# Substitutions in a nanobody designed against a Xenorhabdus formyltransferase family protein

The target was a formyltransferase family protein from Xenorhabdus.

Target sequence, possibly a single domain of the protein: MAPFWLNHFEKKIVNAHSAVLPYARGMYAIEQLTATGNKDAVERAAGATLHYVDTGIDTGAIIERKKLLSLWSLETIWAVKGESYLLAFELMKDYLERSKPFNFIDTLSVEYGTDSPLFTSKTFMDKVKRQAEYCFLKMKGI

Starting nanobody, numbered sequentially rather than by an antibody scheme: DVQLQASGGGSVQAGGSLRLSCVASQNILSFDSMGWYRQVPGSQRERVALIDKRSIREAGSVEGRFTISRDNAKNSIYLQMNNLKPEDSAVYYCRADSGRIYWGQGTQVTVSS

A model of the two together, with the target as the first chain:
């Protein structure tokens, strides 16, 4: 009972996040990161991540990431968010459709530091939304 | 019929770099995706990186150390492998997907500590 049953309890919950971890965590992450004006940070964070859920917010081991190739060709930060959602959905769809078990031993542990900001819904006010719009256009050179 | 020819493998010390190349016998824009897989004897092939029209997919296990890229004029994809670790030792296979799956012959990467 014990050895057989212990392997069964190693199943983990997965999440698809609409930014590239560890570079932007939390709610409205790519928009709020863009509002900071840091173009290099936005370039690292644009895309989506499939990861295991742990006790933190977007801190679980990373299974796969998708980096957005068309970032600076998009017209607005809202288009970037839309594409990031689509990439996140594709990661989850691929996960649910897999016919073979994951190789879950080979994941990336998330490292937290100055390059891993955590954003909350409390900070995503109208002023921050407009700042994100402005900063994105400035980063494109418009 | 599609042929994929992978090259660039070899032996390197830990911390070193290698660049893998895969040349396709036809226009690579005709594929839905291309990418790299790796296999250690006795294990299943592991997806390392894929590239399609919209995105680059990267396995968590490579920890951002590998970069996939594409050169459409040369019908080629590449895998730049930096800061190599002994656990990266494997046979690396190029893959193309057009609704039908095509594999290259593989190239051996050996990383010594």
């Amino acid at each position: 009972m014990a050895p057989f049953w212990l392997n069964h309890f190693e199943k983990k919950i997965v999440n698809a996040h609409s930014a590239v971890l560890p570079y932007a965590r939390g709610m409205y992450a790519i928009e709020q990161l863009t509002a900071t004006g840091n173009k290099d940070a936005v370039e690292r964070a644009a895309g989506a991540t499939l990861h295991y859920v742990d006790t933190g917010i977007d801190t679980g081991a990373i299974i796969e990431r998708k980096k957005l190739l068309s970032l600076w060709s998009l017209e607005t930060i809202w288009a970037v968010k839309g594409e990031s959602y689509l990439l996140a959905f594709e990661l989850m769809k691929d996960y649910l459709e897999r016919s073979k078990p994951f190789n879950f031993i080979d994941t990336l542990s998330v490292e937290y530091g100055t390059d891993s900001p955590l954003f909350t819904s409390k900070t995503f006010m109208d002023k921050v939304k407009r700042q994100a719009e402005y900063c994105f256009l400035k980063m494109k050179g418009i | 019929d599609v042929q994929l020819q992978a090259s660039g493998g070899g032996s390197v010390q830990a911390g070193g770099s290698l660049r893998l190349s895969c040349v396709a016998s036809q226009n690579i824009l005709s594929f839905d995706s291309m990418g790299w897989y790796r296999q250690v004897p006795g294990s299943q092939r592991e997806r390392v990186a894929l590239i399609d029209k919209r995105s680059i997919r990267e396995a968590g296990s490579v920890e951002g150390r590998f970069t996939i890229s594409r050169d459409n004029a040369k019908n080629s994809i590449y895998l730049q492998m930096n800061n190599l670790k002994p656990e990266d030792s494997a046979v690396y296979y190029c893959r193309a997907d057009s609704g039908r799956i095509y594999w290259g012959q593989g190239t051996q990467v050996t990383v010594s500590s």

All structures and changes in binding described here were predicted by computation, and none was measured experimentally.

## 1. Candidate R54K

Arg54, in the nanobody's CDR2, was replaced by lysine. The starting design could not be placed reliably on the target, so the arginine had no assignable contacts. The substitution was predicted to be deleterious and was dropped. Lysine kept the positive charge without the guanidinium group, but its placement was also uncertain, and no contacts explained the difference.

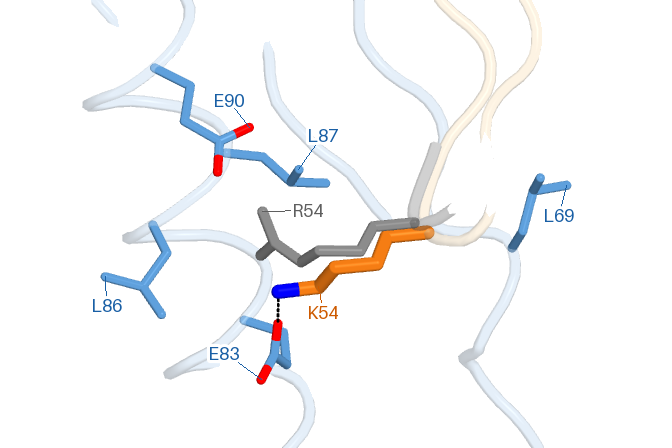
R54K near target Leu69, Glu83 and Glu90, with the old side chain in gray, the new one in orange and target residues in blue. Here and below, any dashes link polar atoms that lie close in one sampled model; only those that persist from model to model count as bonds in the text.

## 2. Candidate A59P+D97K

Nanobody Ala59 in CDR2 became proline, and Asp97 in CDR3 became lysine; neither had defined contacts beforehand. This candidate was predicted to bind more tightly and became the parent sequence. A defined binding mode emerged, with Pro59 grazing target Ile63 and Glu64 and Lys97 making no consistent target contact. Proline may have stiffened CDR2, or the charge reversal may have acted indirectly, but their effects could not be separated.

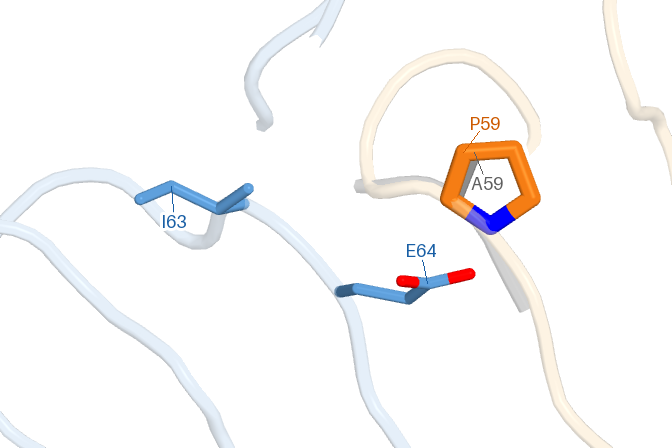
A59P beside target Ile63 and Glu64.

## 3. Candidate D52Q+I56L

Two CDR2 residues changed, Asp52 to glutamine and Ile56 to leucine. Asp52 had only brushed target Leu69, whereas Ile56 had rested against it and formed a backbone hydrogen bond with target Lys67. The pair was predicted to be strongly deleterious, and the complex was no longer well defined. Losing the β-branching of isoleucine may have disturbed the backbone pairing, although removal of the aspartate could also have contributed.

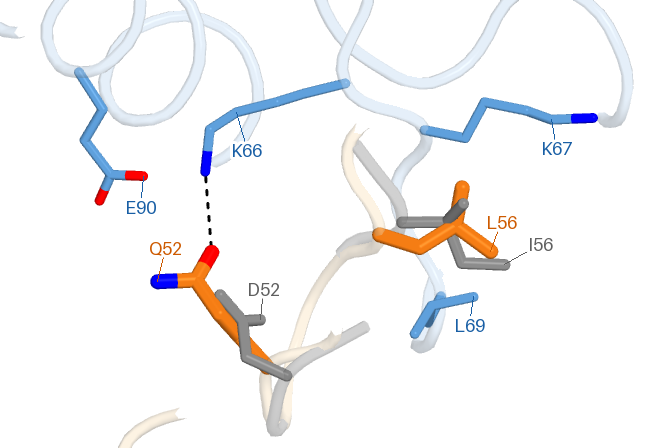
D52Q+I56L with target Lys66, Lys67, Leu69 and Glu90.

## 4. Candidate I56Q

Glutamine was introduced alone at nanobody position 56, where isoleucine had lain against target Leu69 and paired with the backbone of target Lys67. The candidate was predicted to bind far more weakly than the parent sequence, and no reliable interface remained. A flexible, polar amide was probably a poor partner for leucine and less inclined to hold an extended backbone.

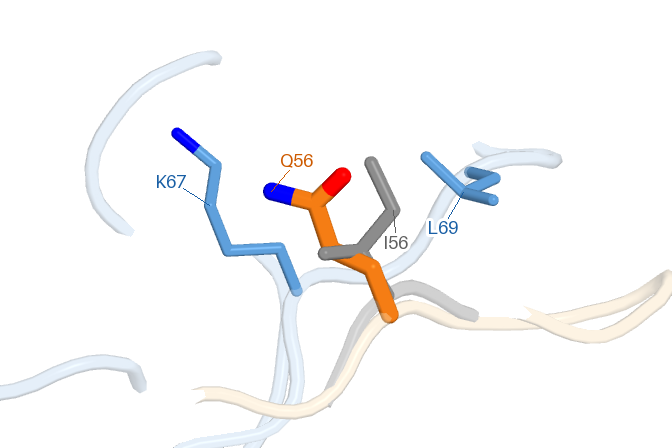
I56Q next to target Lys67 and Leu69.

## 5. Candidate P59V

Valine replaced nanobody Pro59, which had made only glancing contact with target Ile63 and Glu64. The change was predicted to be deleterious, so proline stayed. Val59 settled against target Glu64, showing that fuller contact need not improve a design. The value of proline may have lain in its ring, which restricts the backbone.

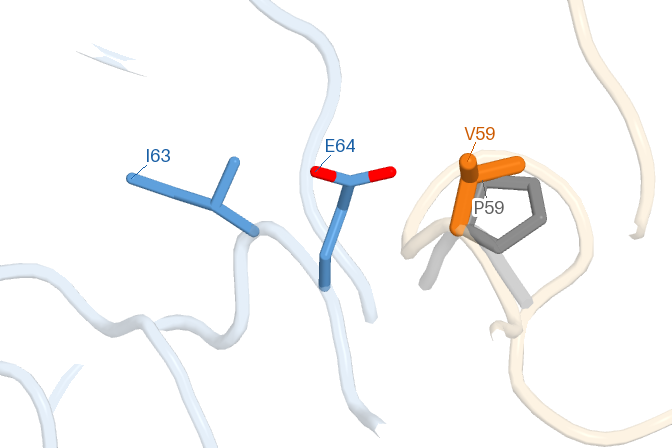
P59V alongside target Ile63 and Glu64.

## 6. Candidate S55N+R57E

Nanobody Ser55 became asparagine and Arg57 became glutamate. The serine had contacted target Leu87. The arginine had formed salt bridges with target Glu64 and Asp94, while touching target Lys66 and lying near target Arg98, both positively charged. Much weaker binding was predicted, with no dependable placement. Glutamate may have been repelled by the two acidic residues, and asparagine may have crowded Leu87, but neither effect was isolated.

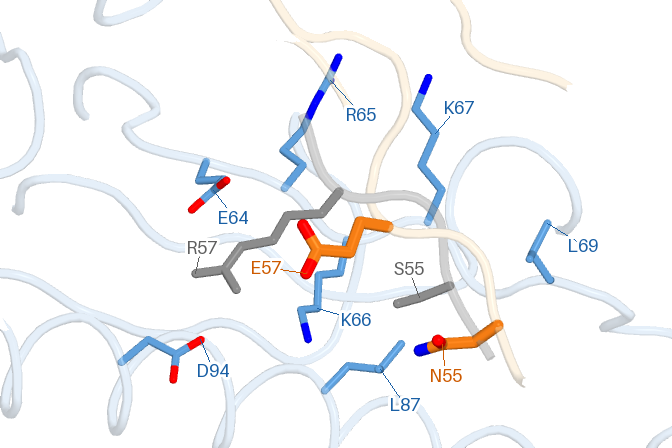
S55N+R57E overlaid on the parent complex, with target Glu64, Lys66, Leu87 and Asp94.

## 7. Candidate I56R

Arginine took the place of nanobody Ile56, the partner of target Leu69 and of the target backbone at Lys67. This substitution was predicted to be highly deleterious. New contacts could not be assigned, but a long, charged side chain seemed ill suited to a hydrophobic contact beside a target lysine.

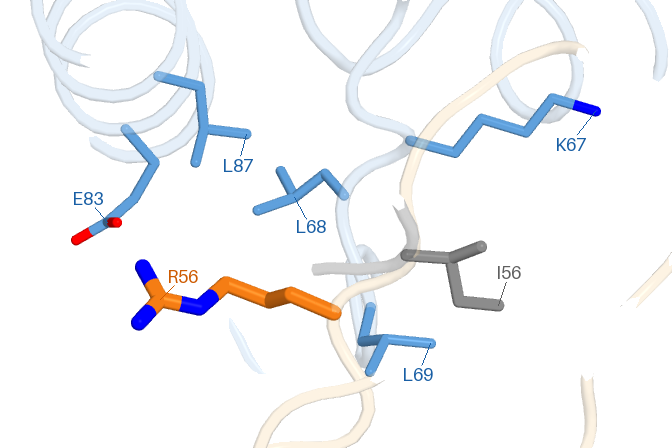
I56R superimposed on the parent complex near target Lys67, Leu68 and Leu69.

## 8. Candidate S55K

Nanobody Ser55, which had sat against target Leu87, was changed to lysine. Relative to the parent sequence, the candidate was predicted to bind much more weakly. It had no clear orientation on the target. The serine lay between two residues hydrogen-bonded to the target backbone, and that close approach probably left little room for a long, charged side chain.

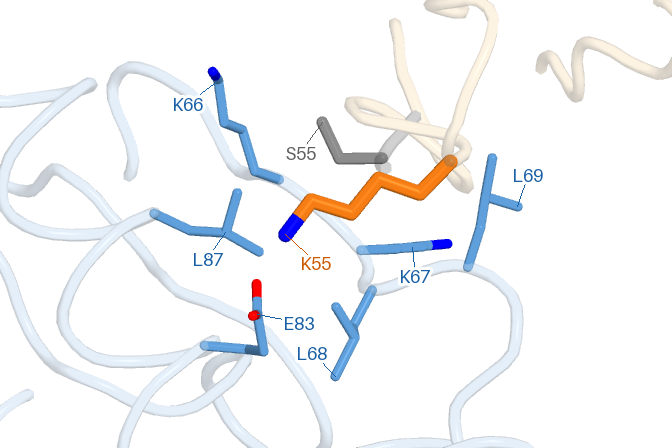
S55K overlaid on the parent complex, with target Lys66, Leu68 and Leu87.

## 9. Candidate S55P

The same serine, in contact with target Leu87, was exchanged for proline. A strongly deleterious effect was predicted, and the binding mode became uncertain. Although compact, proline lacks both the hydroxyl and the backbone NH of serine, and its ring may have bent CDR2 away from the shape needed to pair with the target.

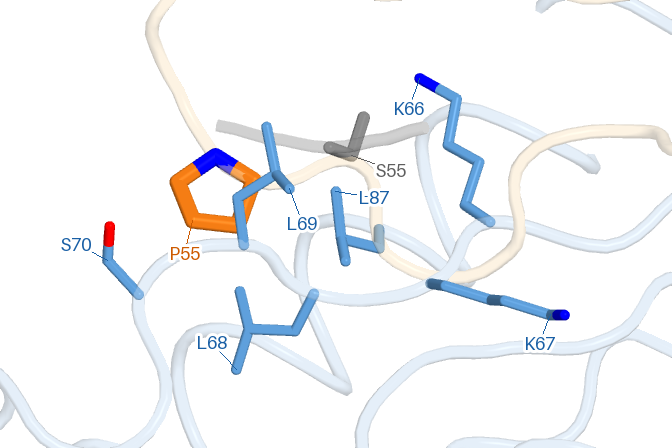
S55P placed on the parent complex near target Lys67, Leu69 and Leu87.

## 10. Candidate R57K

Lysine was substituted for nanobody Arg57, which had bridged target Glu64 and Asp94 close to target Lys66 and Arg98. The candidate was predicted to bind more weakly, and its contacts could not be resolved. Positive charge alone evidently did not satisfy this position, where side-chain shape and hydrogen-bond geometry may have mattered more amid the target's mixed charges.

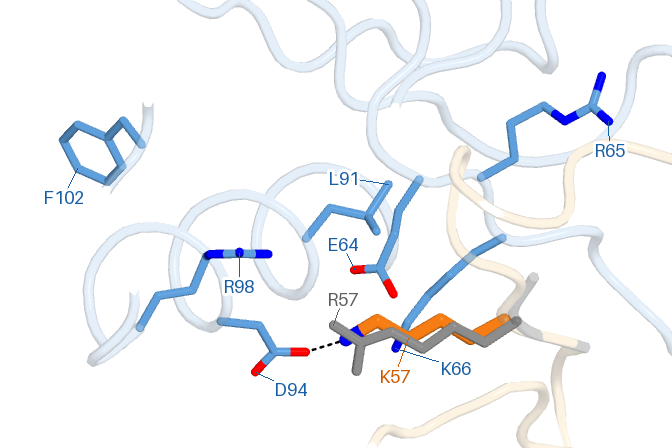
R57K among target Glu64, Lys66, Asp94 and Arg98.

## 11. Candidate I56Y

Tyrosine replaced nanobody Ile56, whose side chain had met target Leu69 and whose backbone had bonded to target Lys67. Binding was predicted to be far weaker, and no trustworthy arrangement of the complex was obtained. The large, flat ring probably could not reproduce the fit of a compact, branched side chain.

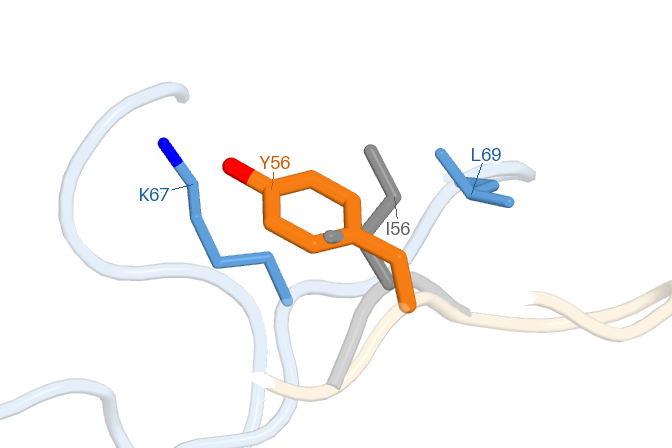
I56Y beside target Lys67 and Leu69.

## 12. Candidate I56W+R57Y

Tryptophan and tyrosine were introduced at nanobody positions 56 and 57. Ile56 had engaged target Lys67 and Leu69, and Arg57 had contacted target Glu64, Lys66 and Asp94. Together the substitutions were predicted to be severely deleterious, leaving the interface undefined. Adjacent aromatic rings may have held the two backbones apart, though the share of each was unknown.

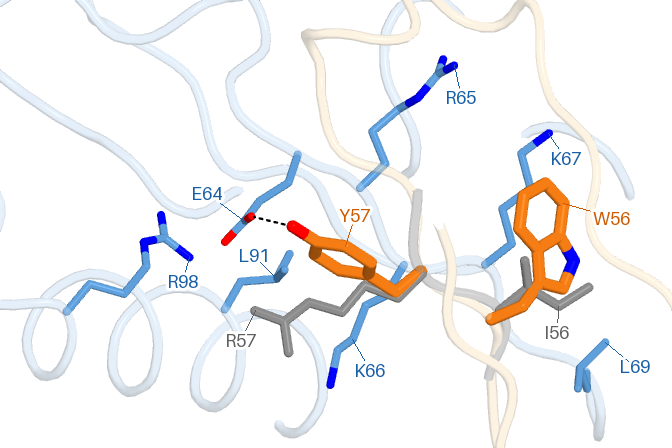
I56W+R57Y with target Glu64, Lys66, Lys67 and Leu69.

## 13. Candidate S55R+R57K

Arginine replaced nanobody Ser55, next to target Leu87, and lysine replaced nanobody Arg57, the salt-bridge partner of target Glu64 and Asp94. This candidate was predicted to bind far more weakly and could not be positioned reliably. R57K alone had been less damaging, which suggested an added penalty for bulk or charge at position 55.

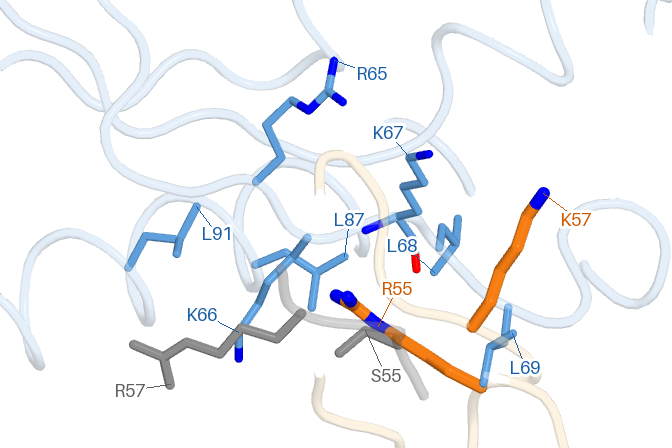
S55R+R57K superimposed on the parent complex, with target Arg65, Lys66, Leu87 and Leu91.

## 14. Candidate S55W+E58W

Nanobody Ser55 and Glu58 both became tryptophan. The serine had touched target Leu87, while the glutamate had held target Arg65 through a backbone hydrogen bond and a salt bridge. The combination was predicted to be strongly deleterious, with no well-defined complex. Crowding at position 55 would agree with the earlier candidates, but the effect of Trp58 could not be judged separately.

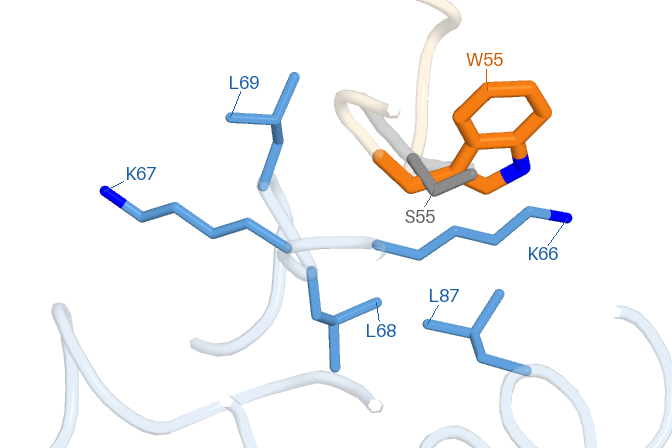
S55W near target Lys66, Leu68 and Leu87.

## 15. Candidate R54Q

Glutamine replaced nanobody Arg54, which in the parent sequence had formed a backbone hydrogen bond with target Leu69 and a salt bridge with target Glu83. The prediction was for much weaker binding, and the nanobody lost its defined placement. A shorter, neutral side chain could not form that salt bridge, which probably helped to anchor this end of CDR2.

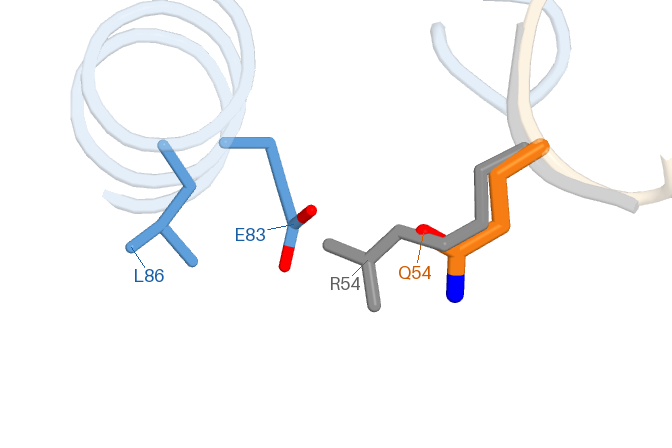
R54Q facing target Glu83 and Leu86.

## 16. Candidate E58Q

Nanobody Glu58, joined to target Arg65 by a backbone hydrogen bond and a salt bridge, was changed to glutamine. The substitution was predicted to be beneficial and joined A59P+D97K in the parent sequence. Gln58 kept the backbone bond without the salt bridge, so the charge pair was dispensable. The contacts did not account for the gain, although a neutral amide may have been easier to withdraw from water.

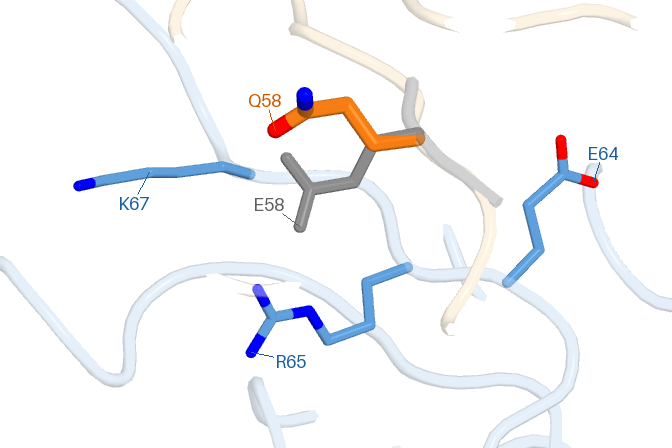
E58Q beside target Glu64, Arg65 and Lys67.

## 17. Candidate R57T

Threonine replaced nanobody Arg57, which in the updated parent sequence had bridged target Glu64 and Asp94 while lying against the like-charged target Lys66. The candidate was predicted to bind more tightly and was carried forward as the parent sequence.

Thr57 remained in contact with Glu64 and Lys66 and formed a hydrogen bond to the latter. Relief of repulsion, together with the preference of β-branched residues for extended backbones, probably outweighed the lost salt bridges. Both acidic target residues still had a partner in nanobody Arg47, although that residue now lay near the positive charge of target Arg98.

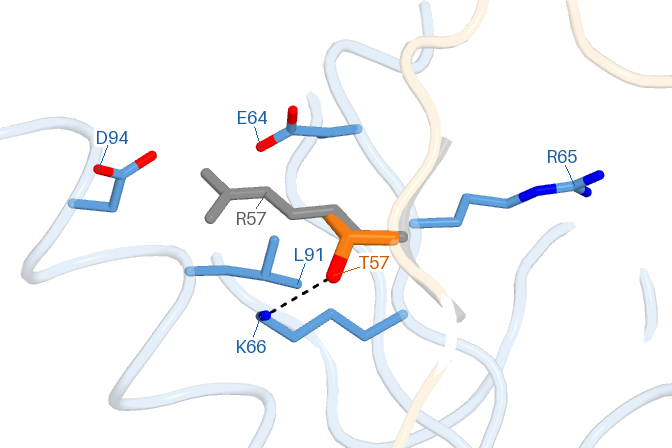
R57T with target Glu64, Lys66 and Asp94.

## 18. Candidate R54Y

Tyrosine was substituted for nanobody Arg54, which by now formed salt bridges with target Glu83 and Glu90 as well as its backbone bond to target Leu69. This change was predicted to be deleterious and was not retained. Tyr54 preserved the backbone bond but neither salt bridge, suggesting that the arginine side chain mattered for engaging the acidic face of the target helix.

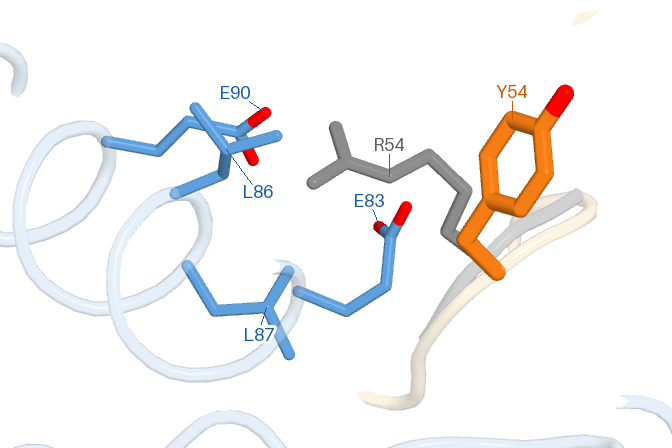
R54Y facing target Glu83, Leu86, Leu87 and Glu90.

## Final design and the preferences of the target

The best design carried R57T+E58Q+A59P+D97K. It was predicted to bind far more tightly than the starting nanobody, although its interface was modelled with only moderate confidence.

Final sequence: DVQLQASGGGSVQAGGSLRLSCVASQNILSFDSMGWYRQVPGSQRERVALIDKRSITQPGSVEGRFTISRDNAKNSIYLQMNNLKPEDSAVYYCRAKSGRIYWGQGTQVTVSS

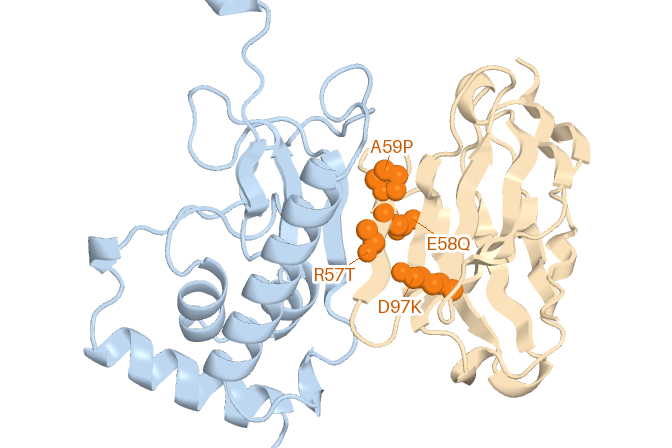
The whole final complex, with the target in pale blue, the nanobody in pale orange and side chains that differ from the start as orange spheres.

The predictions favored a binder that laid CDR2 alongside a target strand. Backbone hydrogen bonds joined nanobody Arg54, Ile56, Gln58 and Gly60 to target Leu69, Lys67, Arg65 and Ile63, respectively. Several unvaried nanobody residues surrounded this pairing: Arg47 bridged target Glu64 and Asp94, Ile51 met target Leu69, Ser61 touched target Asp106, and Glu63 contacted target Leu108 and formed a salt bridge with target Arg65.

Within CDR2, the predictions favored arginine at 54 for the acidic target pair Glu83 and Glu90, a small serine at 55 against target Leu87, and hydrophobic, β-branched isoleucine at 56 against target Leu69. Neutral polar side chains did best at the next two positions, with threonine at 57 bonding to target Lys66 and glutamine at 58 preserving the backbone pairing. Proline was preferred to valine at 59, while the contribution of nanobody Lys97 remained unresolved.

The predictions argued against replacing Arg54, placing bulk or proline at 55, introducing polar, charged or aromatic residues at 56, and using lysine at 57. They favored keeping the salt bridges to the acidic helix at position 54, but giving up those at 57 and 58 for neutral side chains suited to the mixed charges of the target strand.